Biochemist: The target is the Holliday junction branch migration complex subunit RuvA.

Target sequence: MPPPWQSATSTIPRPTTSKCGNRSMVSTLISSISGTLRGVGADWVDVAVGGVTFRISVPDTSVNSIGRVGEPLRLHTSLQVREDSLILYGFLTEDERQTFDTLLNISGIGPRLALAMLARFSPQSLVQTVEEGDTKTLSAVPGIGRRTASRIVLELKGKLDLDFADGRGSAPDSELVDALTALGYGDNEAREALSRTASNGQSEEDRIRAALEYLAGE

Starting minibinder: SMTFKELFEKNLKNPPTEEDKEEAIRIFEDSGGKEELNFKGQELPFEGDDAEETIRNFFHIVEAIKAKQ

Here is the predicted structure of the unmutated complex.
């Protein structure tokens, strides 16, 4: 009865689809991956965890922020299983992962297009663009035309209060990295600290504080 | 006996048994701690010195896939 994954030392999250409670199944059993970076491509990374190497598709702008082969990496993930494919998508922040999953609920938005949007928008700037009805800015993303931009505004606006309401106020990761590098930390170690200590609902100050505590504990 | 791939595919369709877990460990150890699967176009390499940990993660992946199907 103690399941193997209850051993807490695994970096693969404990499944939340347990049959023990009255809670509905959580759709993500691999919600984050924490391991060793083994390879980097144009829009993917390989991360080794406990004898398994995961190939994770990432926004192509995130690749430069991932760090170096051999170093620790944590990504927030979304597992997508289709009739003919199995793909794990990864993001440096939980807000990005939640935004990705929300975008996939919009008709006409597949994973490649959702990644392209997150390469151009932070979750916060996307929310703002959608709330303002700014279809022109959305249409600047390759693959998004006028009709799709209008659908995104209509459908994402209707979902914003459910997906983005609580715990918001975080700055883009680049601004936080700049703050940490201004304090004298290296770019890679600042990104790792922010990534390793990121949690849902953190304020900007809490994210910096947690990253500084991580960096001091090294 | 079954291959690593056959065991993976069996356990996508059926609850795992203790015999399945033991056989997965045996197959992985007999391979020198290196196996690779391809499932729906995704390569899934398994490599490491700790067969029990690796096979624990093997079954975690199986369960994650089953939950999404």
């Amino acid at each position: 009865m103690p399941p193997p994954w209850q051993s807490a030392t695994s970096t693969i999250p404990r499944p939340t689809t347990s049959k023990c409670g009255n809670r509905s199944m959580v759709s993500t059993l691999i919600s984050s991956i924490s391991g060793t970076l083994r390879g980097v491509g144009a829009d993917w990374v390989d991360v080794a965890v406990g004898g398994v190497t995961f190939r994770i598709s990432v926004p192509d702008t995130s690749v430069n922020s991932i760090g170096r082969v051999g170093e620790p990496l944590r990504l927030h993930t979304s597992l997508q299983v289709r009739e003919d494919s199995l793909i794990l998508y990864g993001f440096l922040t939980e807000d990005e992962r939640q935004t990705f999953d929300t975008l996939l609920n919009i008709s006409g938005i597949g994973p490649r297009l959702a990644l392209a949007m997150l390469a151009r928008f932070s979750p916060q700037s996307l929310v703002q663009t959608v709330e303002e009805g700014d279809t022109k800015t959305l249409s600047a993303v390759p693959g998004i035309g006028r009709r799709t931009a209008s659908r995104i505004v209509l459908e994402l606006k209707g979902k914003l209060d459910l997906d983005f309401a609580d715990g918001r106020g975080s700055a883009p990761d680049s601004e936080l990295v700049d703050a940490l590098t201004a304090l004298g930390y290296g770019d890679n170690e600042a990104r790792e600290a922010l990534s390793r200590t990121a949690s849902n609902g953190q304020s900007e100050e809490d994210r910096i504080r947690a990253a500084l505590e991580y960096l001091a504990g090294e | 006996s079954m291959t690593f791939k056959e065991l993976f595919e069996k356990n996508l369709k059926n609850p795992p048994t203790e015999e399945d877990k033991e056989e997965a460990i045996r197959i992985f150890e007999d391979s020198g701690g290196k196996e690779e699967l391809n499932f729906k176009g995704q390569e899934l390499p398994f490599e490491g010195d700790d067969a029990e940990e690796t096979i624990r993660n093997f079954f975690h992946i199986v369960e994650a896939i089953k939950a999404k199907q």

Structural biologist: Every structure and binding outcome we discuss is computed rather than measured.

Biochemist: Will Asn57Trp/Glu63Leu let the binder engage the target more strongly?

Structural biologist: No, less strongly, by prediction, so the starting design stays. In binder helix 3, Asn57 hydrogen-bonds to the backbone of target Gly50, while Glu63 only grazes target Leu29. The variant has no reliable placement on the target. Tryptophan may be too bulky beside the Gly50 loop, but neither mutation can be blamed alone.

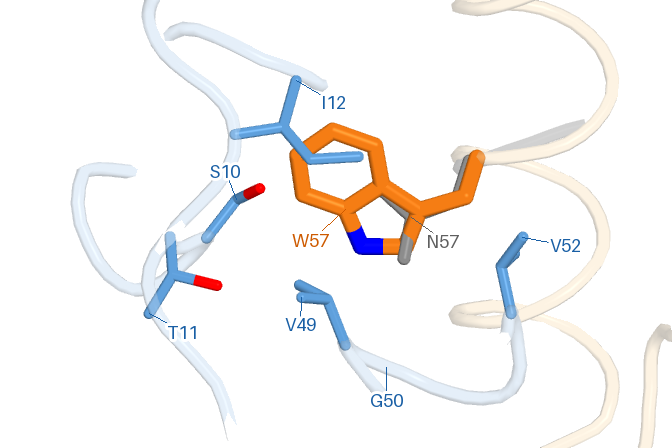
Asn57Trp laid onto the earlier pose, with the old side chain gray, the new one orange, and target residues, including Val49, Gly50 and Val52, blue. Each close-up shows one of several predicted models, with close polar atoms joined by dashes; only those that persist from model to model count as bonds in the text.

Biochemist: I'm curious whether Pro45Val leaves the target bound more firmly.

Structural biologist: Yes, far more firmly in the prediction, and it becomes the running best. Either residue, in binder strand 2, hydrogen-bonds backbone to backbone with target Thr53. With valine the binder shifts, and its Gln42 bonds to the backbone of target Arg55. Valine favors strands and has the amide hydrogen that proline lacks, so it probably pairs better with the target's strand.

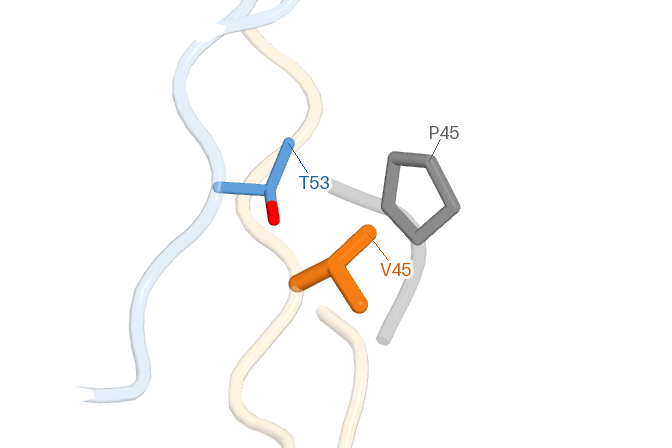
Pro45Val beside target Thr53.

Biochemist: How would you describe the impact of Phe39Val on binding?

Structural biologist: Positive, the predictions suggest, and it is carried forward. Phe39 in binder strand 1 rests against target Leu86, which valine only brushes. Meanwhile, binder Gln42 gains a hydrogen bond to the backbone of target Leu88. The smaller side chain may let the neighboring strand settle closer.

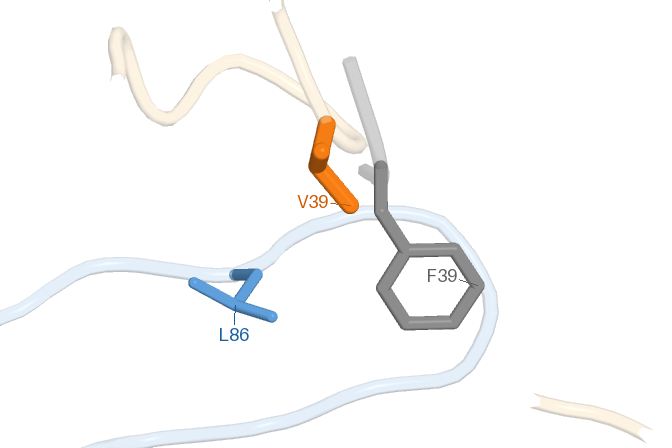
Phe39Val beside target Leu86.

Biochemist: Is it true that Glu36Pro would leave binding unaffected?

Structural biologist: No, predicted binding drops, so Glu36 stays. Neither residue, in binder strand 1, keeps contact with the target, and binder Val39 actually gains packing against target Leu86. The contacts don't explain the loss; proline may distort the binder's own strand.

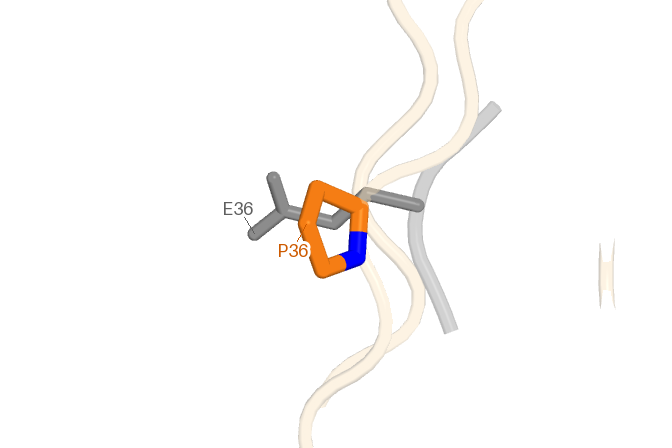
Glu36Pro, with no target residue close enough to draw.

Biochemist: Does the Glu47Lys variant show enhanced affinity over the running best?

Structural biologist: No, predicted affinity is greatly diminished, and Glu47 remains. This binder loop position keeps its backbone hydrogen bond to target Gly51, but binder Gln42 loses its bond to target Leu88. Reversing the charge may disturb the wider electrostatics, though no lost salt bridge accounts for so large a drop.

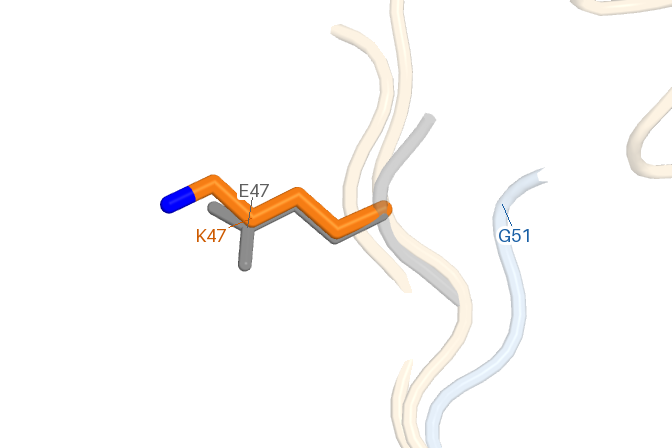
Glu47Lys near target Gly51, with the old binder laid onto the new pose.

Biochemist: Would Gln42Leu/Glu43Lys bind less well than the running best?

Structural biologist: No, it is predicted to bind better, and both mutations in binder strand 2 are kept. Leu42 gives up glutamine's hydrogen bonds to target Arg55 and Leu88, still lies against target Leu86, and now pairs with its backbone. Lys43 touches target Arg55 as glutamate does and adds a backbone hydrogen bond there, despite bringing positive charges together.

Elsewhere, binder Val39 settles against target Leu86, and binder Gly48 bonds to target Gly51. Binder Lys40 loses its bond to target Arg82, and binder Thr54 leaves target Gly51. Better backbone pairing plausibly outweighs the losses, but this design cannot divide the credit.

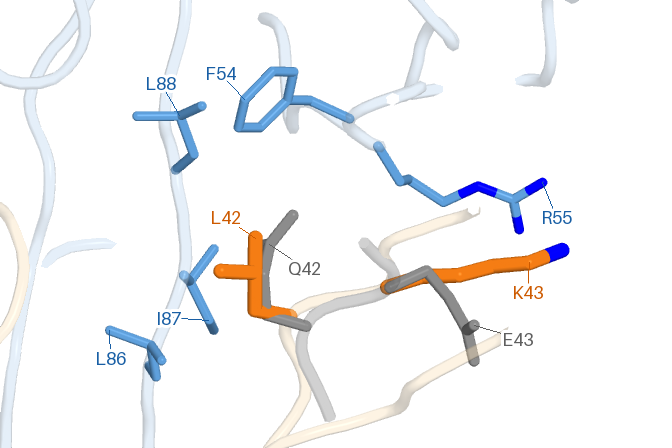
Gln42Leu/Glu43Lys among target Phe54, Arg55, Leu86 and Leu88.

Biochemist: Will Val45Pro let the binder engage the target more strongly?

Structural biologist: No, far less strongly, as modelled, so Val45 stays. Valine pairs with the backbone of target Thr53, whereas restoring proline leaves the binder's placement uncertain. That supports the idea that this position needs a regular strand backbone.

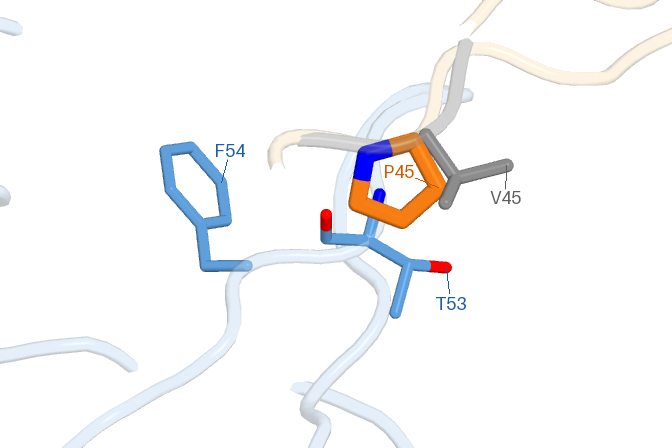
Val45Pro laid onto the earlier pose beside target Thr53 and Phe54.

Biochemist: Does Asn57Thr leave the target bound more firmly than the running best does?

Structural biologist: No, about as firmly in the prediction, so Asn57 is retained. Threonine preserves the hydrogen bond to the backbone of target Gly50 and touches target Val52 instead of Met25. Binder Leu44 gains contact with that valine while binder Ile61 loses it. The exchanges seem to cancel, suggesting that a small polar residue suffices here.

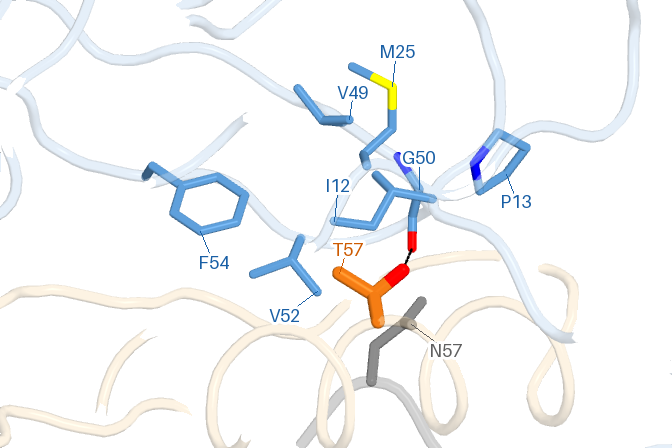
Asn57Thr near target Met25, Gly50, Val52 and Phe54.

Biochemist: What impact does His60Gln have on binding?

Structural biologist: Negligible, by prediction, and His60 stays. Both side chains reach from binder helix 3 to Met25 in the target's helix, so that contact apparently doesn't require a ring.

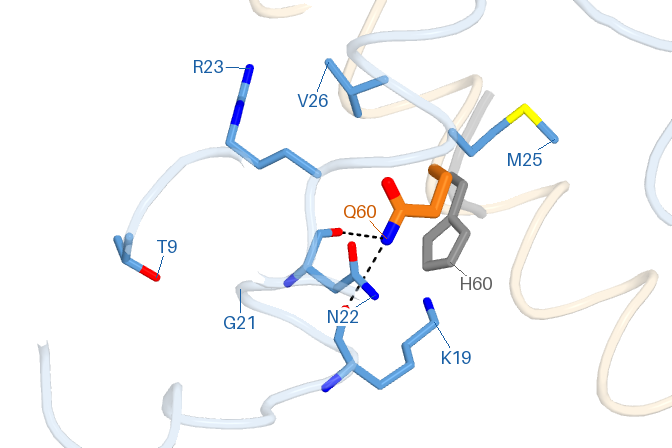
His60Gln near target Asn22, Met25 and Val26.

Biochemist: Is it true that Ile61Glu would leave binding unaffected?

Structural biologist: No, computed binding drops sharply, so Ile61 is kept. From binder helix 3, isoleucine nestles among target Leu29, Val52 and Phe54. With glutamate, no dependable bound arrangement emerges. Burying a charge in that hydrophobic patch is probably costly, because it must shed water without gaining a polar partner.

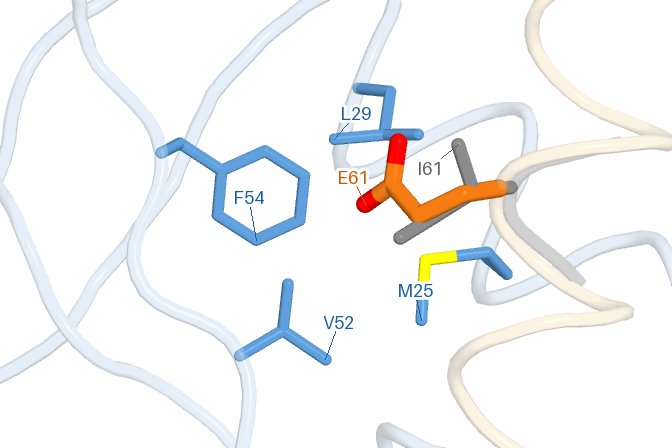
Ile61Glu laid onto the earlier pose among target Met25, Leu29, Val52 and Phe54.

Biochemist: Does Glu63Arg/Ala64Val show enhanced affinity over the running best?

Structural biologist: No, predicted affinity is comparable, and neither mutation is adopted. In binder helix 3, position 63 only skims target Val26 with either charge. Val64 keeps alanine's contact with target Leu29 and also reaches Val26. The extra packing may be worth little, or the mutations may offset each other.

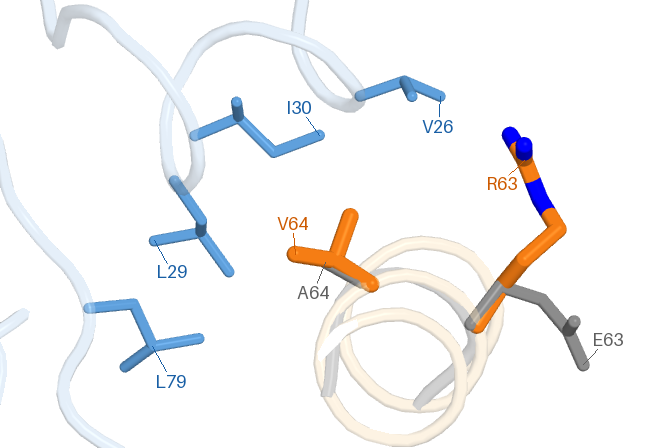
Glu63Arg/Ala64Val near target Val26, Leu29 and Ile30, with the old binder laid onto the new pose.

Biochemist: Would Lys40Arg bind less well than the running best?

Structural biologist: No, it is expected to bind about as well, and Lys40 stays. In this binder loop, either residue lies along target Asp84, Ser85 and Leu86 and hydrogen-bonds to the backbones of target Glu83 and Leu86. Both are long and positively charged, which probably makes them interchangeable.

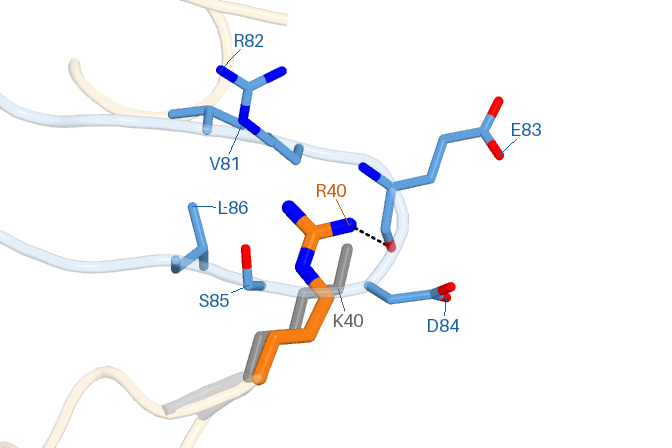
Lys40Arg alongside target Glu83, Asp84, Ser85 and Leu86.

Biochemist: Will Leu42Gln let the binder engage the target more strongly?

Structural biologist: No, less strongly in the prediction, so Leu42 remains. Glutamine still touches target Leu86 but trades backbone pairing with it for hydrogen bonds to target Arg55 and Leu88. Binder Lys40 regains its bond to target Arg82. However, binder Val39 loses its packing against Leu86, and binder Lys43 its packing and backbone bond with Arg55. Since Lys43 is present in both designs, leucine itself matters, perhaps by keeping the strands aligned.

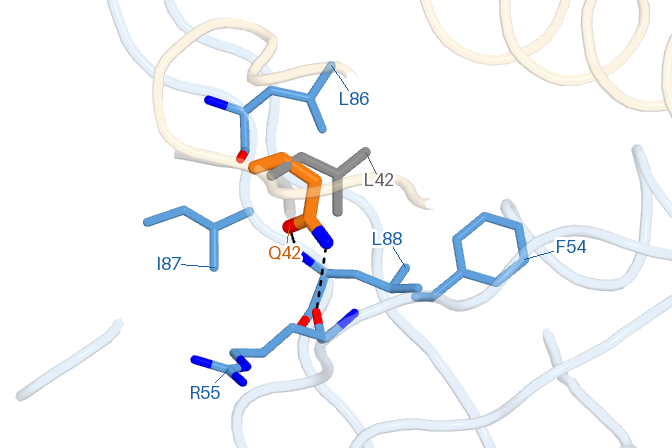
Leu42Gln among target Arg55, Leu86 and Leu88.

Biochemist: I'm curious whether Leu42Arg leaves the target bound more firmly.

Structural biologist: No, far less firmly, as computed, and Leu42 again stays. Arginine still touches and hydrogen-bonds to target Leu86, but brings its charge near target Arg55. The binder shifts: its Lys40 reaches target Val81 and Arg82, and its Ala64 reaches target Ile30. Binder Lys40 and Lys43 lose their backbone pairing with target Leu86 and Arg55, respectively. Repulsion or bulk probably pries the strands apart, even though Lys43's charge moves away from Arg55.

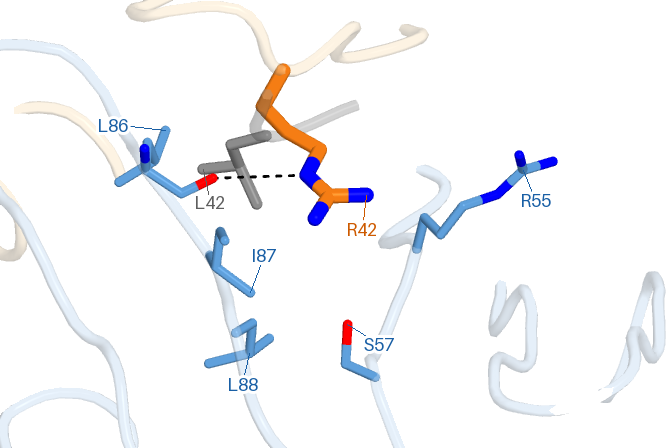
Leu42Arg near target Arg55, Ser57, Leu86 and Leu88.

Biochemist: How would you describe the impact of Val39Gly on binding?

Structural biologist: Strongly negative, by prediction, so Val39 is kept. Valine leans on target Leu86, while glycine makes no lasting target contact. Binder Lys40 also loses its packing against Leu86, and binder Gly48 its backbone bond to target Gly51. Although valine beats phenylalanine here, removing the side chain probably sacrifices hydrophobic cover and loosens the strand.

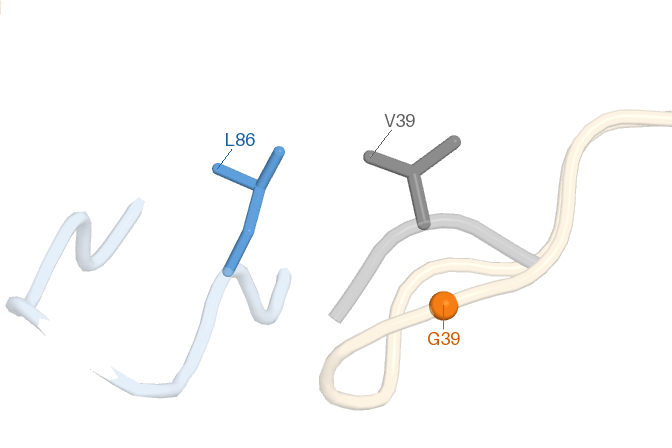
Val39Gly beside target Leu86.

Biochemist: Which design is best overall?

Structural biologist: The one carrying Phe39Val/Gln42Leu/Glu43Lys/Pro45Val. It is predicted to bind far better than the starting design, with a confidently modelled interface.

Final sequence: SMTFKELFEKNLKNPPTEEDKEEAIRIFEDSGGKEELNVKGLKLVFEGDDAEETIRNFFHIVEAIKAKQ

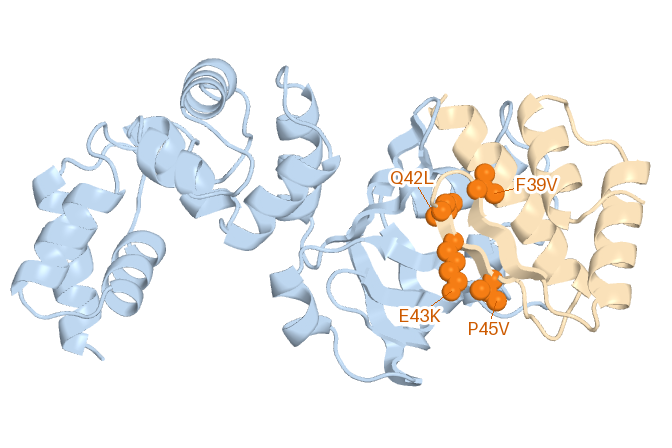
The final complex, with the target pale blue, the binder pale orange, and side chains that differ from the start as orange spheres.

Biochemist: What does this target want from a binder?

Structural biologist: The predictions favor backbone pairing supported by hydrophobic packing. Binder Lys43, Val45, Glu47 and Gly48 pair along target Arg55, Thr53 and Gly51, with strand-forming valine strongly preferred over proline at 45. Target Leu86 is a second anchor, suited by compact valine at binder position 39, lysine or arginine at 40, and leucine at 42.

On binder helix 3, they favor hydrophobic Ile61 against target Leu29, Val52 and Phe54. A small polar residue at binder position 57 suits the backbone of target Gly50, while binder positions 60, 63 and 64 tolerate the substitutions tried.

In the binder, the predictions argue against proline at strand positions 36 and 45, glycine at 39, arginine at 42, lysine at 47, glutamate at 61, and the Asn57Trp/Glu63Leu combination.